The target is a DUF1488 domain-containing protein from Burkholderiales.

Target sequence: MSTEAFFHDDSGTVRFWVQLDQGHIGAMVRKETLHYRFHPQGVNDDPLATYRDHAAEIDSAVRRRVAAGSAEPILLRDGDIAPRPGAGTGR

The binder is an antibody Fv, with its heavy and light chains each numbered sequentially rather than by an antibody scheme.

Starting sequences: VH: EVQLVQSGAEVKKPGSSVKVSCKASGYTFSSYSLSWVRQAPGQGLEWMGVINIFLGRTNYAQKFQGRVTITADESTSTAYMELSSLRSEDTAVYYCARPKGPFSVHFAYWGQGTLVTVSS VL: NFMLTQPHSVSESPGKTVTISCTRSSGNIGDYFVQWYQQRPGSAPTTVIYEDNLRPSGVPDRFSGSIDSSSNSASLTISGLKTEDEADYYCQSSDTILGIYVFGGGTKLTVL

This is the structural model for those sequences.
């Protein structure tokens, strides 16, 4: 099984694996969620590159969902991505 | 070819337990979760629970919490569903089902079903 | 926990279009993927729509799925009805926070 993240064109999601204490869990995030969180002023931003650039933060959100009892696959929602310090209306 | 082959039909008395098996072939057993879904005669589908075999983690529908136990034996590629304290309303066909892939949210592969009849 | 409510039955003539609804009782339906299954008597269910509106390979494009956030519902639409479409149809969704899956009550489609 490949462990590299990839973009699933049909659904518009980045799909990836997150390391846990006992192995991996599958997760995904919509390109719109990534765009509005990380590149709200961008055009043609690459969702897969955005995931790779923010993987530590995104993977931590997945681990919180698993700790809360969510089942695989984990679909991240807009509210699951932690706000950056100082994030506000000027971005 | 992915196949899920279940154990044969069972007749049980109220108050007893039943354990249904689901033998998987054609894929790496530990890489996918397995769910159990039942259907009473003339009724709809009812999800009972899931095991993530890789993580060894189970989740159960609230209705069955405390009565259902889902396990897996990796050495035989076989999952089990045990339902205890059986009642007549537990009469149903019991299916095991696997998602298409680790990111899939739909049950693409189903066992043939196991009829469990609970009668006094 | 939540419920998915479907009409008990629908009917329509060959060549026409039918829509089967699936209403979620709590939580926003758009936050979770919806699947649709077809089941004929004596057989296990088969997927006709997954992830709200995607079709598995081999499912004809006359099957389509949609989400309506305002009514908190999903719909399966079957256009150009054929007699072989006569079956039971189930929606399914999840609460990935609670780690559970839920099926709708099912809809019997009769093609007259």

The site spans strands, loops and helices of the target. The strands offer nonpolar side chains, including Phe6, Trp17 and Met28, alongside Arg15 and Arg30. A loop supplies Gly69 through Pro73, Leu75 and Arg77, while helices add Asp10, Ser11, Arg65 and Val66.

All structures and binding effects here are computed, not measured. Each design makes one mutation in the template, meaning the best sequence so far.

## Design 1: light Gly99 to Glu

Light Gly99, in CDR-L3, only grazes target Gly69, Ser70 and Ala71. Following its mutation to Glu, predicted binding is reduced, and the starting sequence remains the template. The model cannot place this variant reliably, so its contacts are unknown. Possibly a charged side chain is hard to fit so near the target loop.

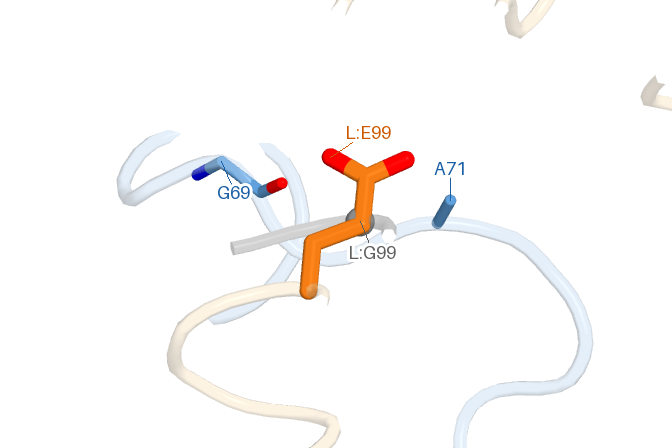
Light Gly99 to Glu, with the old residue in gray, the new in orange, and target Gly69 and Ala71 in blue. Here and below, any dashes link polar atoms that lie close in one sampled model; only those that persist from model to model count as bonds in the text.

## Design 2: heavy Phe103 to Tyr

Heavy Phe103, in CDR-H3, nestles against target Phe6, Arg15, Phe16, Trp17, Gly26 and Ala27. Basically, Tyr here pushes predicted binding far downward, and the template keeps Phe. No dependable structure emerges. Tyr adds only a hydroxyl, which suggests that this snug site lacks either room or a hydrogen-bond partner for it.

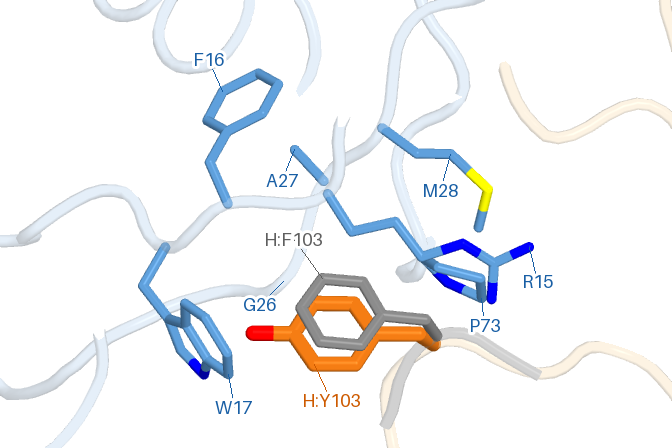
Heavy Phe103 to Tyr, with target residues including Arg15, Phe16, Trp17 and Gly26.

## Design 3: heavy Val105 to Phe

Heavy Val105, also in CDR-H3, rests on target Pro73. Binding-wise, the Phe variant is predicted to be greatly improved, and it becomes the template.

The ring keeps Pro73 and reaches target Met28 and Leu75, probably covering nonpolar surface that Val is too short to bury. Nearby, heavy Phe103 gains contact with Met28 as light Phe33 loses it, and light Thr96 gives up a backbone hydrogen bond with target Ala71.

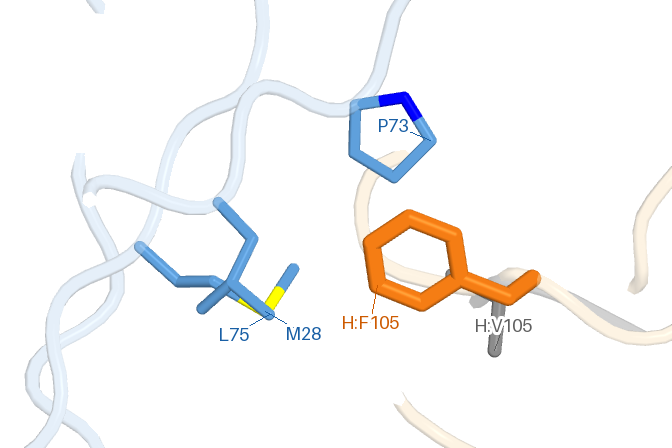
Heavy Val105 to Phe, with target Met28, Pro73 and Leu75.

## Design 4: light Ile97 to Ser

Light Ile97, in CDR-L3, lies against target Arg65 and Arg77, and its backbone hydrogen-bonds to target Ser70. Following mutation to Ser, computed binding is essentially unaltered, so Ile stays. The new residue merely brushes Ser70, implying that the Ile contacts bring little net benefit.

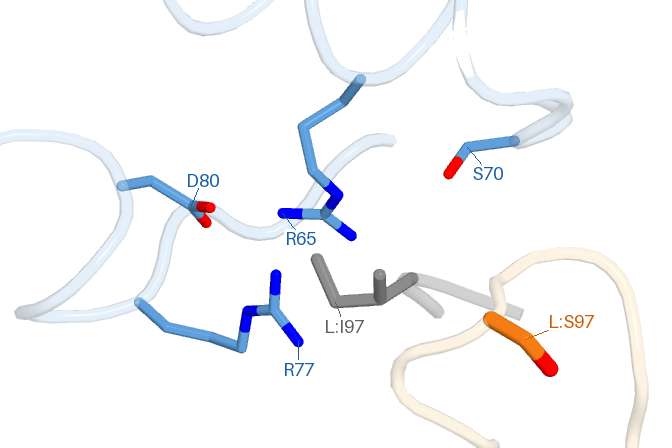
Light Ile97 to Ser, with target Arg65, Ser70, Arg77 and Asp80.

## Design 5: light Glu51 to Gln

Light Glu51, in CDR-L2, forms a salt bridge with target Arg15. The mutation to Gln pushes modelled binding sharply downward, and Glu is retained. The resulting complex is too uncertain to inspect. Because Gln has nearly the shape of Glu but no charge, the lost charge pairing is the likely cause.

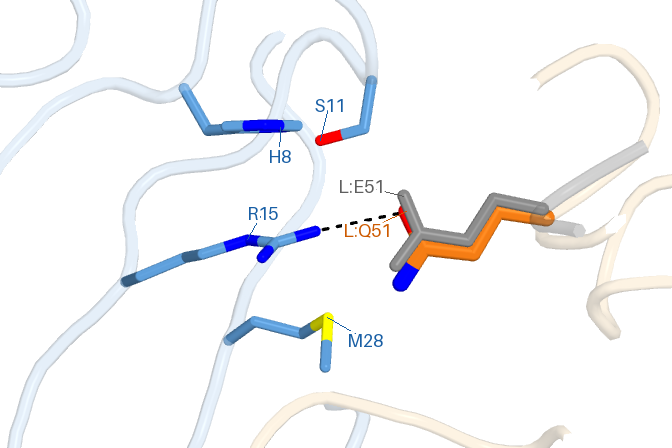
Light Glu51 to Gln, with target His8, Ser11, Arg15 and Met28.

## Design 6: light Tyr32 to Glu

Light Tyr32, in CDR-L1, makes only glancing contact with target Arg30 and Arg77. In predicted binding, the Glu variant is improved, and it becomes the template.

Glu32 forms a salt bridge with Arg77. Light Phe33 also settles against Arg30, and heavy Arg57 gains a hydrogen bond to the target Ser70 backbone. The benefit could come from the charge or from shedding a bulky, poorly engaged ring; this comparison cannot separate them.

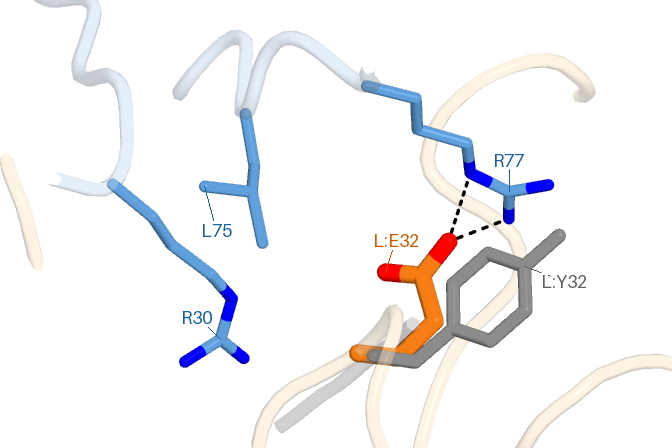
Light Tyr32 to Glu, with target Arg30, Leu75 and Arg77.

## Design 7: heavy Phe103 to Val

Heavy Phe103 now touches target Met28 as well as its original partners on the strands. Following mutation to Val, predicted binding is greatly reduced, so Phe stays.

Val contacts only target Arg15 and Gly26, with a hydrogen bond from its backbone to Arg15. Elsewhere, heavy Phe54 picks up target His24 and light Leu54 picks up target Ser11, apparently without making up for the ring. With Tyr also disfavored, the site seems closely matched to Phe.

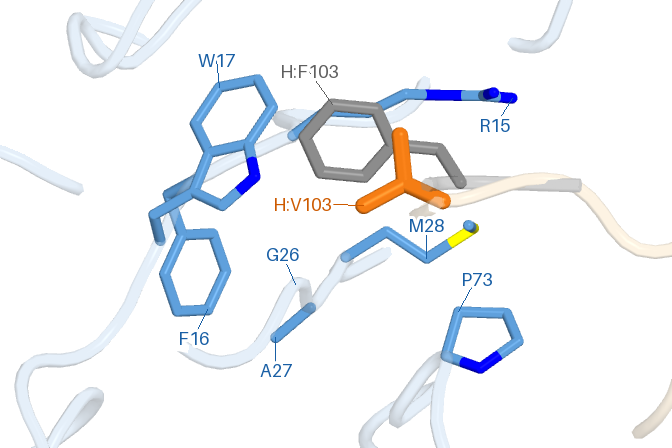
Heavy Phe103 to Val, with target residues including Arg15, Trp17, Gly26 and Met28.

## Design 8: heavy Phe105 to Val

In this template, heavy Phe105 sits on target Met28 and Pro73. Basically, restoring Val pushes computed binding downward, and Phe is kept. Val holds only Pro73, although light Phe33 regains Met28. The reversal supports the idea that the larger side chain covers this patch better.

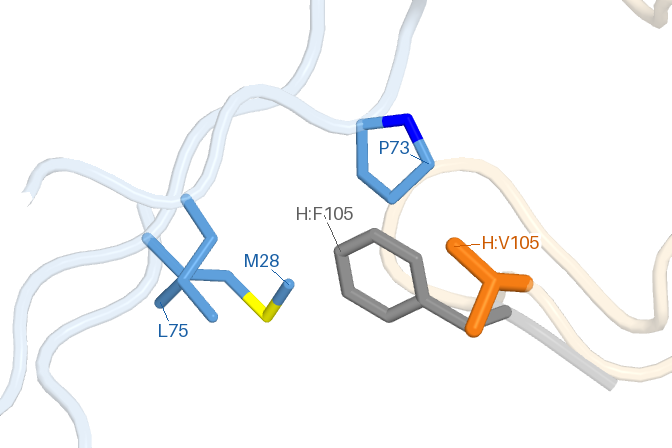
Heavy Phe105 to Val, with target Met28, Pro73 and Leu75.

## Design 9: heavy Arg57 to Asn

Heavy Arg57, in CDR-H2, leans on target Val66 and hydrogen-bonds to the target backbone at Val66 and Ser70. Binding-wise, the Asn variant is predicted to be impaired, and the template stands. Asn scarcely reaches target Gly69. It can donate hydrogen bonds too, but is probably too short to span the gap.

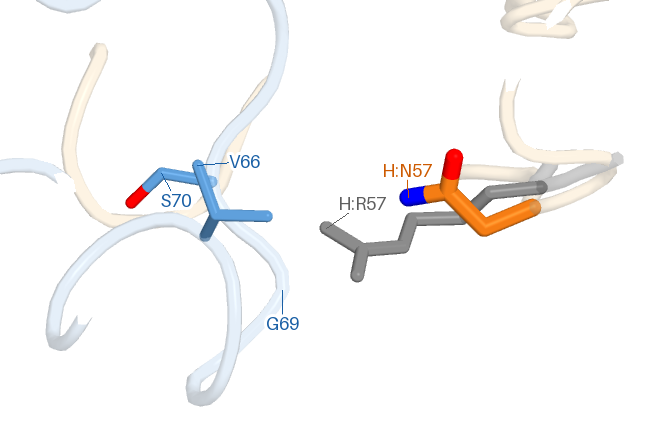
Heavy Arg57 to Asn, with target Val66, Gly69 and Ser70.

## Design 10: heavy Pro102 to Arg

Heavy Pro102, in CDR-H3, lies against target Trp17. Following mutation to Arg, modelled binding is enhanced, and this design becomes the template.

Arg keeps the Trp17 contact, lies along target Glu72 in a salt bridge, and hydrogen-bonds to the backbone of target His24. It likely suits this spot because its nonpolar stem can rest on a ring while its charged tip finds polar partners.

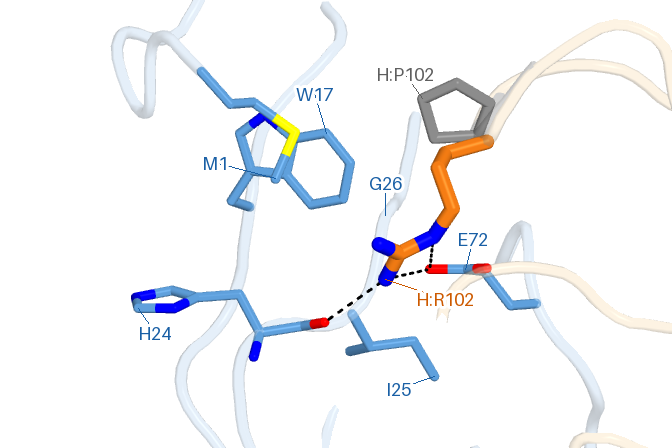
Heavy Pro102 to Arg, with target residues including Trp17, His24 and Glu72.

## Design 11: heavy Lys100 to Gly

Heavy Lys100 belongs to CDR-H3 but has no persistent contact with the target. Mutation to Gly moves predicted binding essentially nowhere, and Lys remains. Gly makes no lasting contact either, so this side chain appears to matter little to the interface.

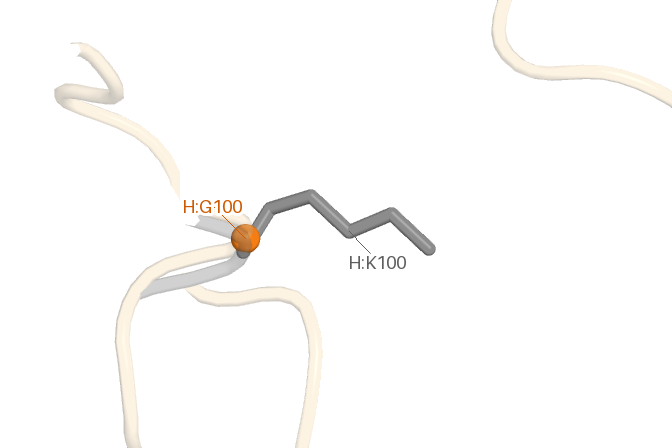
Heavy Lys100 to Gly, with no target residue near enough to draw.

## Design 12: light Glu32 to Ile

Light Glu32 pairs with target Arg77 in a salt bridge. In computed binding, the Ile variant is about unchanged, so the template keeps Glu.

The bridge disappears, but the Ile backbone hydrogen-bonds to target Arg30, heavy Phe105 reaches target Leu75, and light Phe33 reaches target Met28. These contacts may compensate, or the gain in design 6 may owe more to removing Tyr than to adding charge.

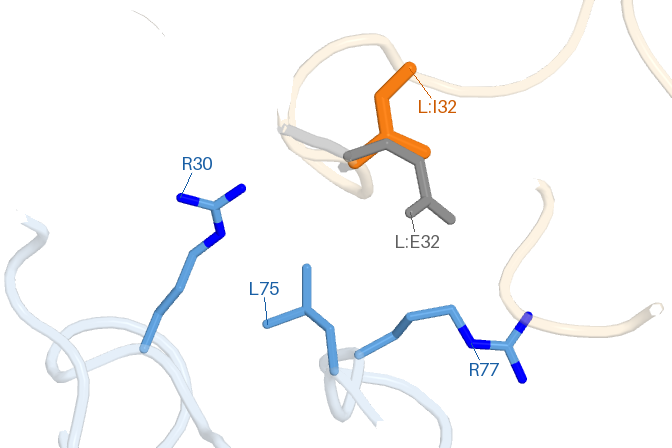
Light Glu32 to Ile, with target Arg30, Leu75 and Arg77.

## Design 13: heavy Arg102 to Phe

Heavy Arg102 engages target Trp17, Glu72 and the His24 backbone. Following mutation to Phe, predicted binding is reduced, and Arg stays.

Phe rests on target Met1 and Trp17, while heavy Asn52 gains a hydrogen bond to Glu72. Neither Phe nor Pro can supply the salt bridge or side-chain hydrogen bond of Arg, suggesting that polar chemistry matters more here than bulk.

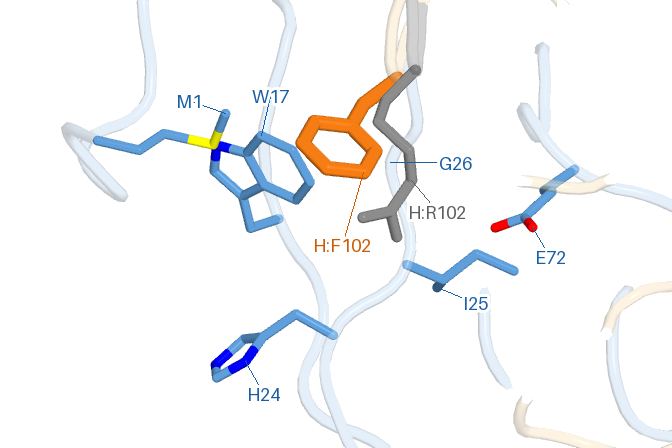
Heavy Arg102 to Phe, with target residues including Met1, Trp17, His24 and Glu72.

## Design 14: heavy Ser31 to Glu

Heavy Ser31, in CDR-H1, has only marginal contact with target Glu72. Basically, Glu here leaves modelled binding where it was, and Ser is retained. The contact remains marginal, so the like charges are probably too far apart to repel much.

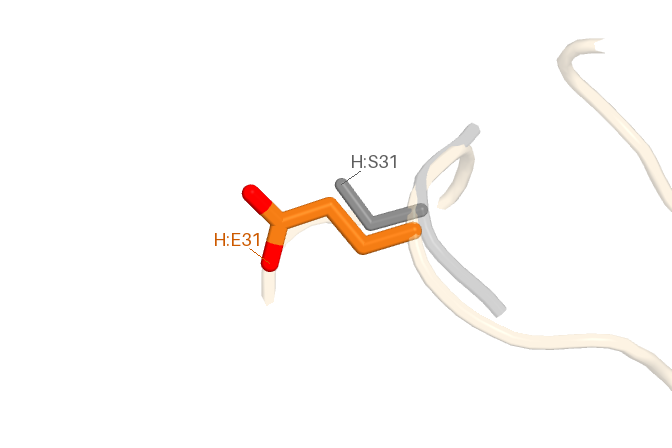
Heavy Ser31 to Glu, with no target residue close enough to show.

## Design 15: light Ile97 to Asp

Light Ile97 still lies against target Arg65 and Arg77, with its backbone hydrogen-bonded to target Ser70. Binding-wise, the Asp variant is predicted to be about unchanged, and it is not carried forward.

Asp keeps the backbone bond and forms salt bridges with both arginines, but light Glu32 loses its own bridge to Arg77. That exchange, plus the cost of stripping water from a charge, may cancel any gain.

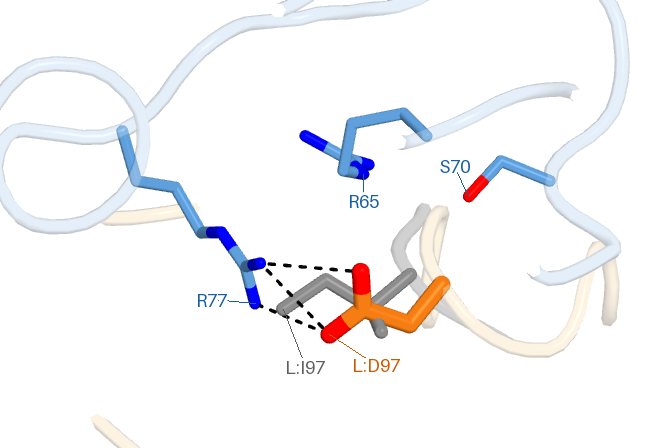
Light Ile97 to Asp, with target Arg65, Ser70 and Arg77.

## The final template

The best overall is design 10, which carries heavy Val105 to Phe, light Tyr32 to Glu and heavy Pro102 to Arg. It is predicted to bind far better than the start, and its interface is modelled with confidence.

Final sequences: VH: EVQLVQSGAEVKKPGSSVKVSCKASGYTFSSYSLSWVRQAPGQGLEWMGVINIFLGRTNYAQKFQGRVTITADESTSTAYMELSSLRSEDTAVYYCARPKGRFSFHFAYWGQGTLVTVSS VL: NFMLTQPHSVSESPGKTVTISCTRSSGNIGDEFVQWYQQRPGSAPTTVIYEDNLRPSGVPDRFSGSIDSSSNSASLTISGLKTEDEADYYCQSSDTILGIYVFGGGTKLTVL

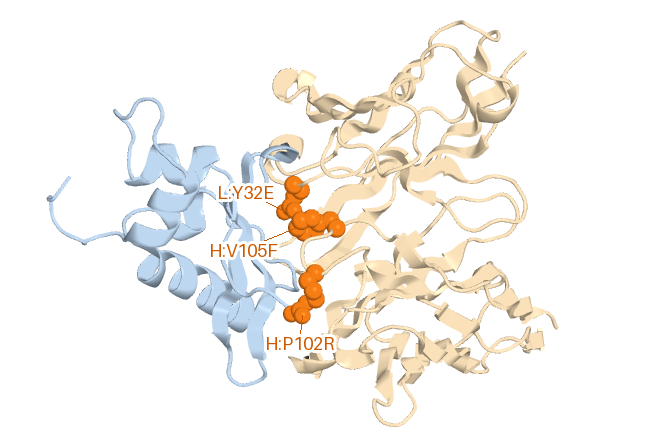
The whole final complex, with the target in pale blue, the binder in pale orange, and side chains that differ from the start as orange spheres.

## What this target wants

The predictions favor aromatic packing from CDR-H3: Phe at heavy 103 against the target strands, and Phe at heavy 105 over target Met28 and Pro73. Around these rings, they favor well-placed charged residues: Glu at light 51 for target Arg15, Arg at heavy 102 for target Glu72 and the His24 backbone, and Arg at heavy 57 to reach the target backbone at Val66 and Ser70.

Other positions look more tolerant. Light 32 accepts Glu or Ile in preference to Tyr, light 97 accepts Ile, Ser or Asp, and the mutations tried at heavy 31 and 100 make little difference.

The largest predicted losses, and so the main things to avoid, come from Tyr or Val at heavy 103 and from neutral Gln at light 51. The predictions also argue against Val at heavy 105, the shorter Asn at heavy 57, nonpolar Pro or Phe at heavy 102, and Glu in place of light Gly99.